# Nanobody replacements against a four-helix bundle copper-binding protein

The nanobody covers a largely helical surface of a four-helix bundle copper-binding protein from an unclassified Candidatus Margulisiibacteriota bacterium. Acidic side chains are scattered across this surface, among small hydrophobic patches. All structures and binding outcomes here are computer predictions, not measurements.

Target sequence: MAKILELSDQIRECIGITKDCANTCTETQTYCLQLGGNHAELNHMRMLLDCTEMCNTCSDVMMRGSDYYQSICYTCAEICEWTAASCDQFEDMKMGMCADTCRQCANVCRQMSGKMGERSAA

Starting nanobody: QVQLQESGGGSVQAGGSLTLSCAASGYTSNTLWMGWFRQAPGKENEGVAAIRFMVDKLTYADSVKGRFTISRDNAKDTVYLRMNSLKPEDTAIYYCASFARPSYYSPPYDYWGQGTQVTVSS

The two are predicted to dock like this:
């Protein structure tokens, strides 16, 4: 059998985390629509939808070994941070879990984007 | 693989106190959330209290705020639920649950204990 593309452990971890985040955001969309009210507010729903699409895209480009995955991960991290903040406007446990999943995703995506530019001198 | 084991359930009179324990065996440091859920007969599963490790915050259901306290002994990987001022409405099976960090080769899992009965009589 020919050699299969070998992704680094770091990239494999990020793939799993971004897929989990996308799935969590999708489930959270349904949860928020079922509750209605502020949970189903347009800006919050838009954040969840955008996070879902970006996380799936980020995971897929990493899985394919695309050369530009660092820039996608940079953007994904920012969207995940915004989505986590949007979830934290609520106190229910489901929203907190979504927020923390998004924060985990943002952290690993930020690590994968480290080559995009200098983050700090130290 | 995380395994959760609850203890400390039992019967008390209204106004009494109980402390539930959840010992995690096989625990790793990749857990995002640990907490307690409960299910009363004929009712849906309800989140009670949880520790959000990434933001170092505690969250509670409105129905238990001010009466229940969740805490953790990091040295023993044990989570506690101190329940004061118990009401008959608190009667339920209480489950310890944990959400672990996903990876590409190790999908995310919600780990659940076996449950422990809490009965509050008037």
């Amino acid at each position: 059998m020919a050699k299969i593309l070998e992704l680094s452990d770091q990239i494999r971890e990020c793939i799993g985390i971004t897929k989990d985040c996308a799935n969590t955001c999708t489930e959270t969309q349904t949860y928020c629509l079922q509750l209605g009210g502020n949970h189903a507010e347009l800006n919050h729903m838009r954040m969840l939808l955008d996070c879902t699409e970006m996380c799936n895209t980020c995971s897929d480009v990493m899985m394919r070994g695309s050369d530009y995955y660092q820039s996608i991960c940079y953007t994904c991290a920012e969207i995940c941070e915004w989505t986590a903040a949007s979830c934290d406007q609520f106190e229910d446990m489901k929203m907190g879990m979504c927020a923390d999943t998004c924060r985990q995703c943002a952290n690993v995506c930020r690590q994968m984007s480290g080559k995009m530019g200098e983050r700090s001198a130290a | 693989q995380v395994q959760l084991q609850e203890s400390g359930g039992g019967s008390v009179q209204a106004g009494g106190s109980l402390t539930l324990s959840c010992a995690a065996s096989g625990y790793t440091s990749n857990t995002l959330w640990m907490g307690w859920f409960r299910q009363a007969p004929g009712k849906e599963n309800e989140g009670v209290a949880a520790i959000r490790f990434m933001v170092d915050k505690l969250t509670y259901a409105d129905s238990v705020k001010g009466r229940f306290t969740i805490s953790r002994d990091n040295a023993k990987d044990t989570v506690y639920l101190r329940m004061n001022s118990l009401k008959p409405e608190d009667t339920a099976i209480y489950y310890c649950a944990s959400f672990a960090r996903p990876s590409y080769y190790s999908p995310p899992y919600d780990y659940w204990g076996q449950g422990t009965q809490v009965t509050v009589s008037s």

Numbering is sequential along each chain, not by an antibody scheme. Every replacement is in the binder, and each mutant is built from and compared with the best design so far, called the reference.

## 1. Arg101Tyr/Pro108Leu

In CDR3, Arg101 forms a salt bridge with target Glu13 and rests against Ile17 and Gln104, while Pro108 grazes target Asp20. Computed binding goes up, and this mutant becomes the reference. In a shifted pose, Tyr101 lies against target Ile17, Asp20 and Gln104, and Leu108 packs against Asp20 and hydrogen-bonds to it through its backbone. Proline lacks the amide hydrogen for such a bond, but either replacement could explain the gain.

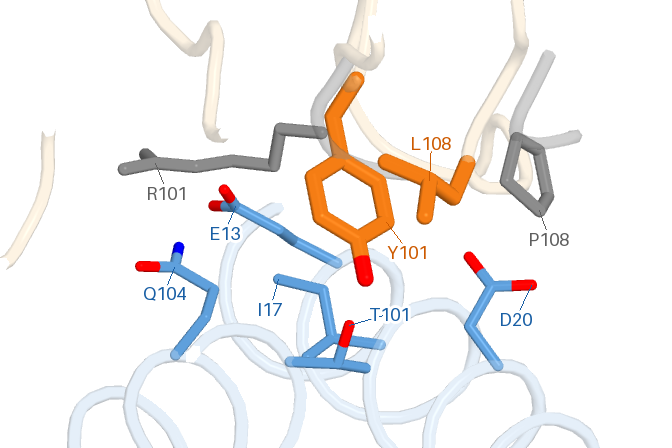
Arg101Tyr/Pro108Leu near target Glu13, Ile17, Asp20 and Gln104, with old side chains gray, new ones orange and target residues blue. Dashes in these pictures mark polar contacts in a single prediction; the text follows the consensus of the predictions, so the two can differ.

## 2. Ala50Pro/Tyr101Phe

Ala50 in CDR2 lightly touches target Met93, and Tyr101 covers target Ile17, Asp20 and Gln104. The modelled interaction gets much weaker. No reliable pose emerges. Proline may distort the strand at position 50, or the tyrosine hydroxyl may be missed.

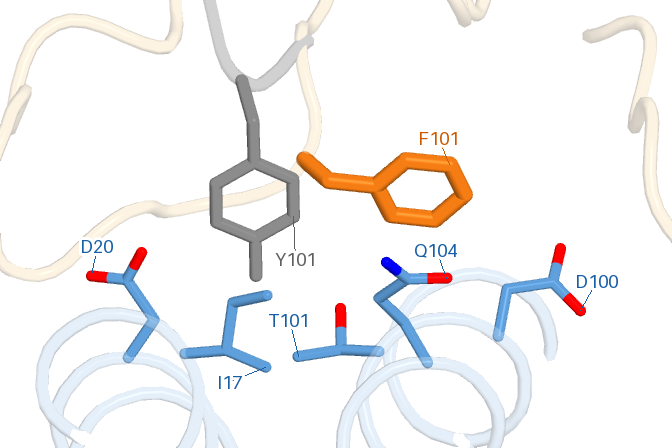
Tyr101Phe overlaid on the earlier pose, near target Ile17, Asp20 and Gln104.

## 3. Ser106Ala/Leu108Val

Both CDR3 residues meet target Asp20, Ser106 faintly and Leu108 through packing and a backbone hydrogen bond. The mutant is a poorer predicted binder. The pose shifts, and neither new residue keeps a stable contact, so losing the hold on Asp20 is a plausible cause.

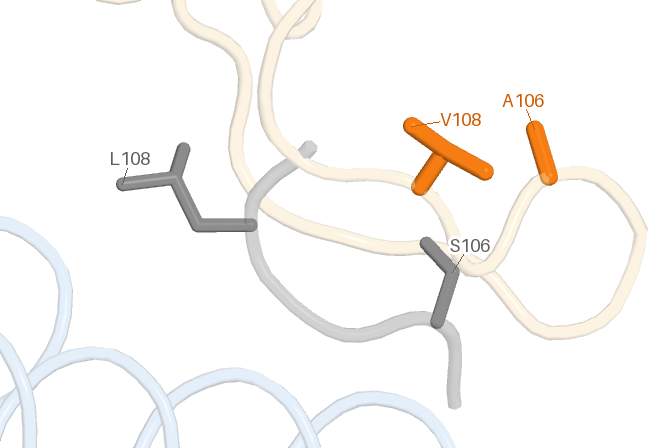
Ser106Ala/Leu108Val, with the old binder overlaid on the new pose.

## 4. Trp33Phe/Pro107Ile

Trp33 in CDR1 covers target Met93, Gly96, Met97 and Asp100 and hydrogen-bonds to the aspartate. Pro107 in CDR3 skims target Asp20. Computed binding is essentially unchanged, and the reference stays. Phe33 retains only the methionine contacts, and Ile107 brushes target Gly16. New packing of binder Phe37 and Ala50 against target Met93 may offset the losses.

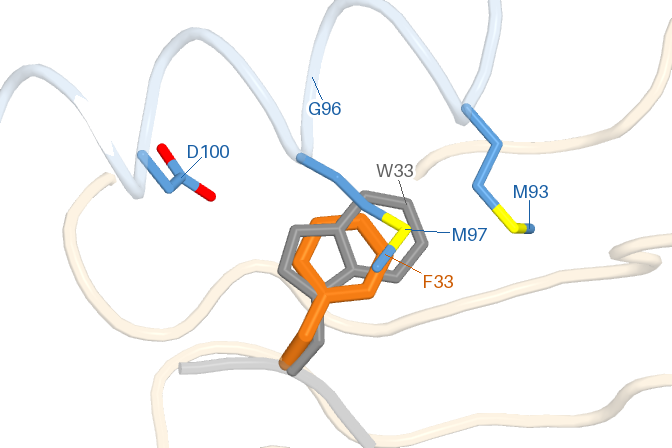
Trp33Phe near target Met93, Gly96, Met97 and Asp100.

## 5. Asn30Gly/Leu32Gln

These CDR1 residues make only light contacts, Asn30 with target Gln104 and Leu32 with target Asp100, Thr101 and Gln104. Computed binding goes down sharply. The nanobody cannot be placed with confidence, perhaps because glycine loosens the loop or glutamine removes useful nonpolar surface.

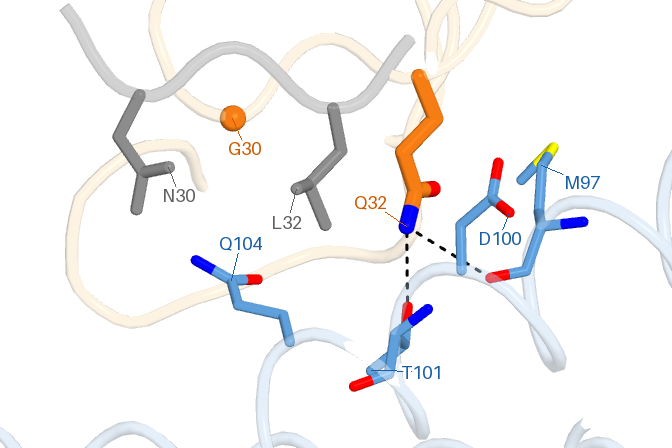
Asn30Gly/Leu32Gln near target Met97, Asp100, Thr101 and Gln104.

## 6. Ser106Gly

Ser106 has only a glancing contact with target Asp20. With glycine in its place, the modelled interaction gets weaker. Gly106 grazes target Gly16 instead, and may add flexibility without a compensating bond in this version of the loop.

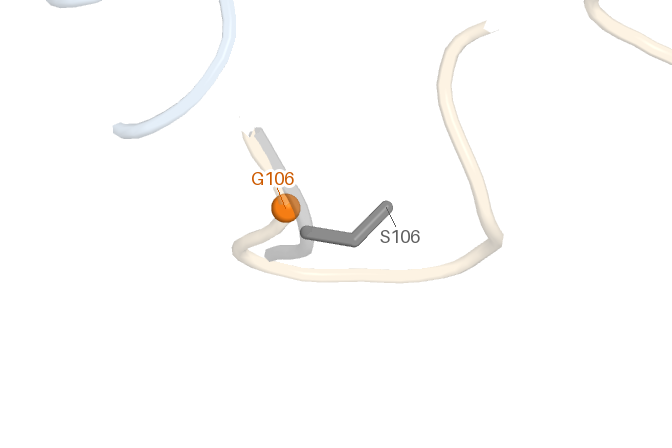
Close-up of Ser106Gly in the binder.

## 7. Met54Tyr/Leu108Ile

Met54 in CDR2 rests against target Arg103 and Gln104, and Leu108 holds target Asp20. The result is a far poorer predicted binder. No dependable pose is found. A rigid ring may fit badly at 54, or isoleucine, which like valine branches near the backbone, may disturb the loop at 108.

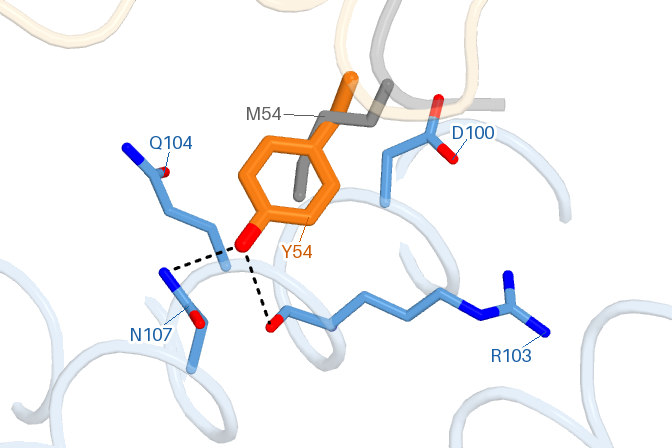
Met54Tyr near target Asp100, Arg103, Gln104 and Asn107.

## 8. Pro107Ser

Pro107 sits at the edge of the interface, just reaching target Asp20. The modelled interaction gets stronger, and Ser107 is carried into the reference. Serine makes no persistent target contact, so the benefit may be indirect, through a less constrained CDR3 backbone.

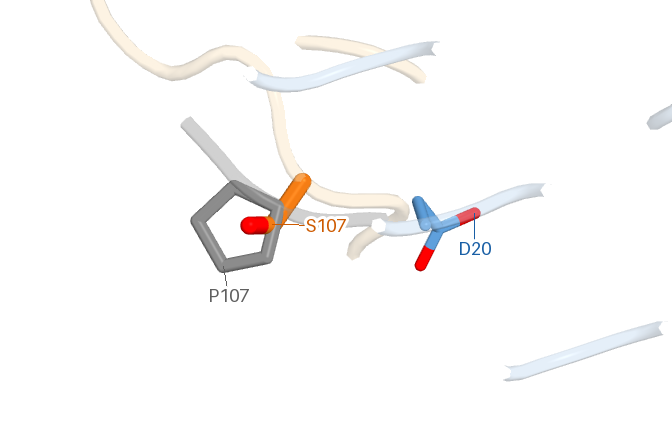
Pro107Ser near target Asp20.

## 9. Val55Trp/Tyr101Lys

Val55 in CDR2 leans on target Arg103. Tyr101 covers target Ile17, Asp20 and Gln104 and now also hydrogen-bonds to Asp20. Computed binding drops steeply. The pose is too uncertain to read, but tryptophan may be too bulky, and lysine lacks the flat ring that spans this patch.

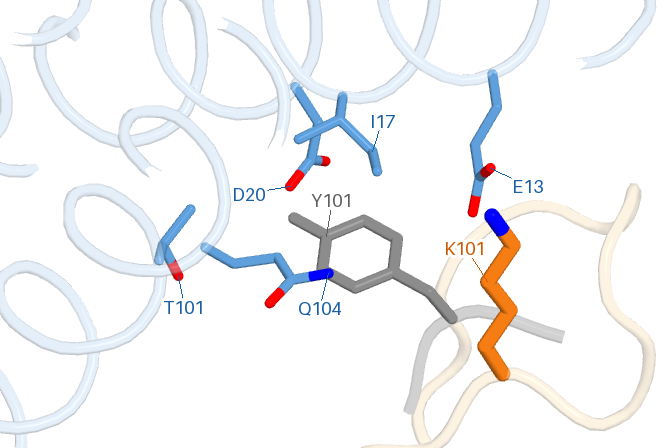
Tyr101Lys overlaid on the earlier pose, near target Glu13, Ile17, Asp20 and Gln104.

## 10. Met34Arg/Ser107Pro

Neither Met34 in CDR1 nor Ser107 has a stable target contact. The modelled interaction becomes far weaker. There is no convincing pose. Restoring proline undoes the gain of mutant 8, but that design docked with Pro107, so suspicion falls on Arg34. This position usually points into the nanobody core, where a charge is costly.

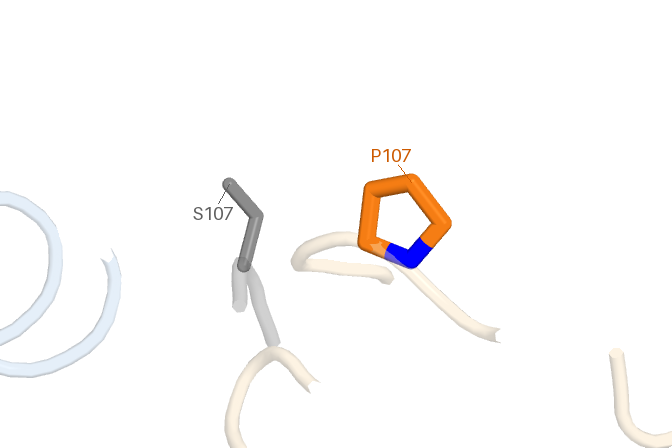
Close-up of Ser107Pro in the binder.

## 11. Ser103Arg/Ser107Arg

Neither of these CDR3 serines touches the target consistently. The mutant is a better predicted binder and becomes the reference. Binder Arg103 still has no lasting contact, and Arg107 only brushes target Asp20. Contacts explain little here, although positive charge may complement the acidic surface.

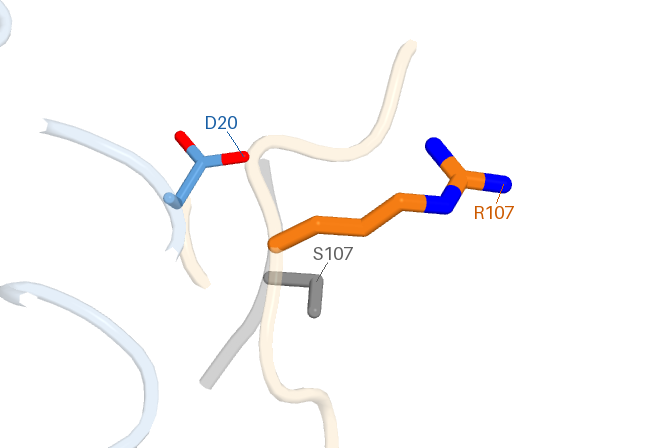
Ser107Arg near target Asp20.

## 12. Asn30Gln

In this reference, Asn30 just reaches target Glu13. Lengthening it by one methylene sends computed binding far down. Gln30 grazes target Gln104, and binder Tyr101 loses both its packing and its hydrogen bond with target Asp20. Asparagine may help set the loop arrangement, which would also fit mutant 5.

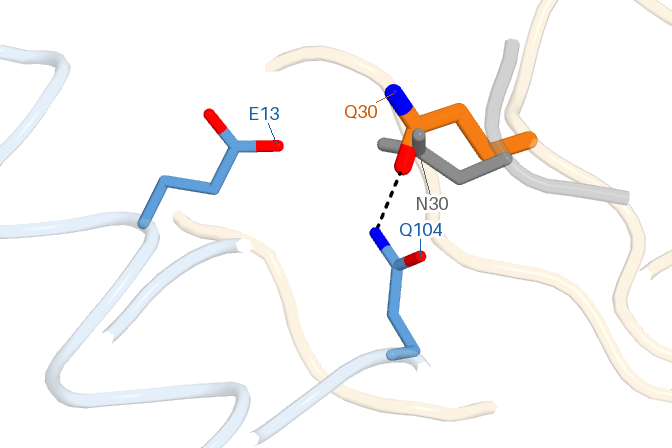
Asn30Gln near target Glu13 and Gln104.

## 13. Leu32Met/Ser106Gly

Leu32 lightly touches target Asp100, Thr101 and Gln104, and Ser106 now rests against target Gly16. Computed binding goes up, and both replacements enter the reference. Met32 packs against target Asp100 and Gln104, Gly106 forms a backbone-to-backbone hydrogen bond with target Ile17, and binder Arg52 gains a hydrogen bond to the backbone of target Gly96. Because Ser106Gly alone lowered computed binding in mutant 6, either methionine drives the gain or glycine suits the altered loop.

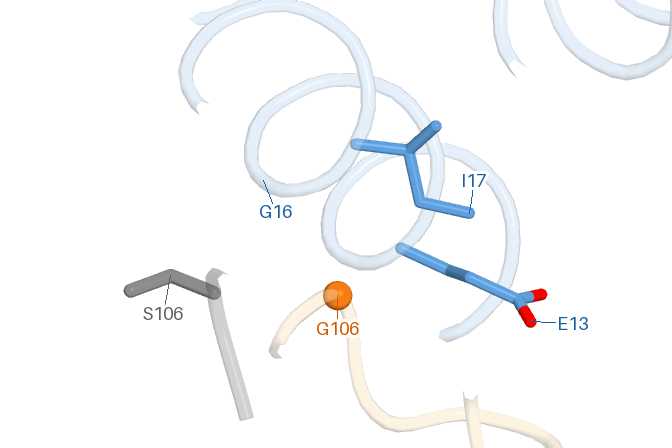
Ser106Gly near target Glu13, Gly16 and Ile17.

## 14. Trp33Met/Tyr104Gly

Trp33 packs against target Met97 and Asp100 and hydrogen-bonds to the latter. Tyr104 in CDR3 lies on target Asp9, with a backbone hydrogen bond to Glu13. The modelled interaction weakens greatly. In a shifted pose, Met33 keeps only target Met97, Gly104 loses contact, and binder Tyr101 no longer hydrogen-bonds to target Asp20. Removing two rings probably loosens both sides of the interface.

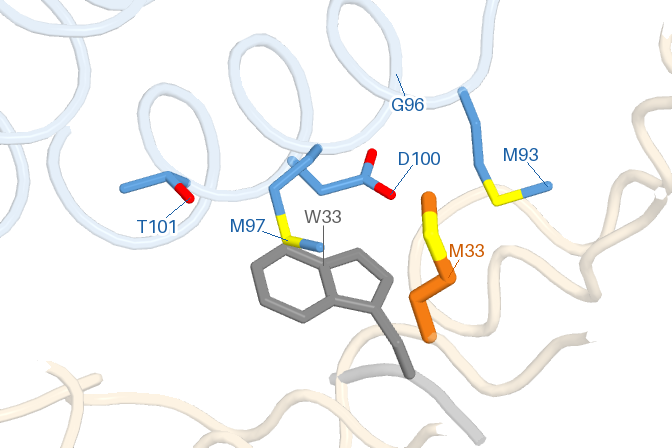
Trp33Met near target Met93, Gly96, Met97 and Asp100.

## 15. Arg52Lys/Tyr104Lys

Arg52 in CDR2 forms salt bridges with target Asp88 and Asp100 and hydrogen-bonds to the Gly96 backbone. Tyr104 engages target Asp9 and Glu13. This is a much poorer predicted binder. No trustworthy pose remains. Lysine keeps the charge at 52 but may not reach as many partners, and the lost ring at 104 could also contribute.

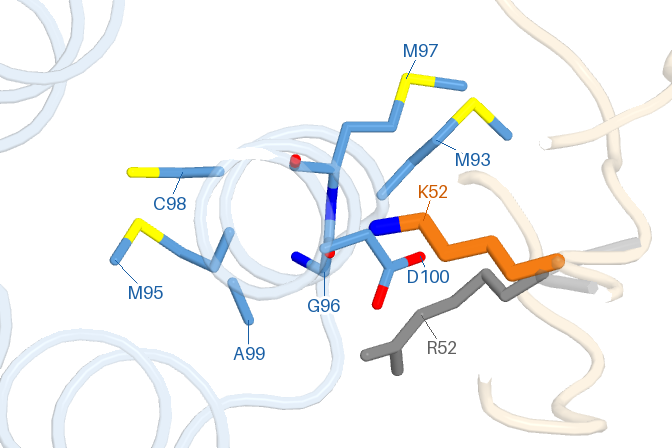
Arg52Lys overlaid on the earlier pose, near target Gly96, Ala99 and Asp100.

## 16. Arg52Ser/Leu108Arg

Arg52 bridges target Asp88 and Asp100, despite the like charge of nearby target Arg103, and the Leu108 backbone hydrogen-bonds to target Asp20. Computed binding goes down heavily. Ser52 keeps just a hydrogen bond to Asp100, Arg108 merely skims target Asp20 and Thr24, and binder Trp33 lets go of Asp100. The lost salt bridges are a likely cause, though the two replacements are not separated.

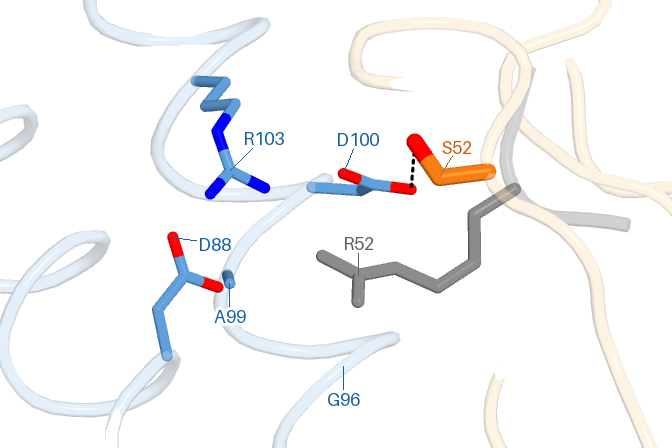
Arg52Ser near target Asp88, Gly96, Asp100 and Arg103.

## What the predictions favor

Mutant 13 is the best design, a far better predicted binder than the start, with a confidently modelled interface. It carries Leu32Met/Arg101Tyr/Ser103Arg/Ser106Gly/Pro107Arg/Pro108Leu.

Final nanobody: QVQLQESGGGSVQAGGSLTLSCAASGYTSNTMWMGWFRQAPGKENEGVAAIRFMVDKLTYADSVKGRFTISRDNAKDTVYLRMNSLKPEDTAIYYCASFAYPRYYGRLYDYWGQGTQVTVSS

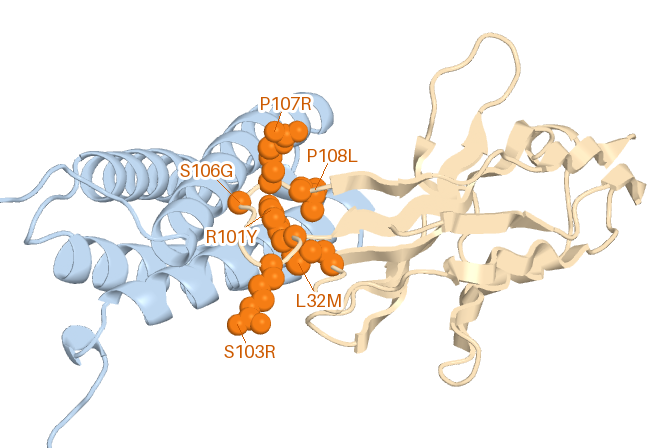
The final complex, with the target pale blue, the binder pale orange and side chains that differ from the start as orange spheres.

Around target Asp88, Met97 and Asp100, the predictions favor binder Arg52 for its paired salt bridges and an aromatic ring at 33, where tryptophan adds a hydrogen bond. Binder Met32, Met54 and Val55 supply nonpolar packing along target Asp100, Arg103 and Gln104, while framework Lys65 pairs with target Glu91.

Along the target helix from Asp9 to Asp20, they favor tyrosines at binder positions 101 and 104, with backbone hydrogen bonds from Gly106 and Leu108. Glycine at 106 is favored only in the later design, alongside Met32. Arginines at binder positions 103 and 107 are favored as a pair.

The clearest things to avoid are glutamine at binder position 30 and proline at 107. Evidence from paired replacements also argues, less firmly, against replacing Arg52, Tyr101, Tyr104 or Leu108, adding bulky rings at 54 or 55, and placing proline at 50 or a charge at 34.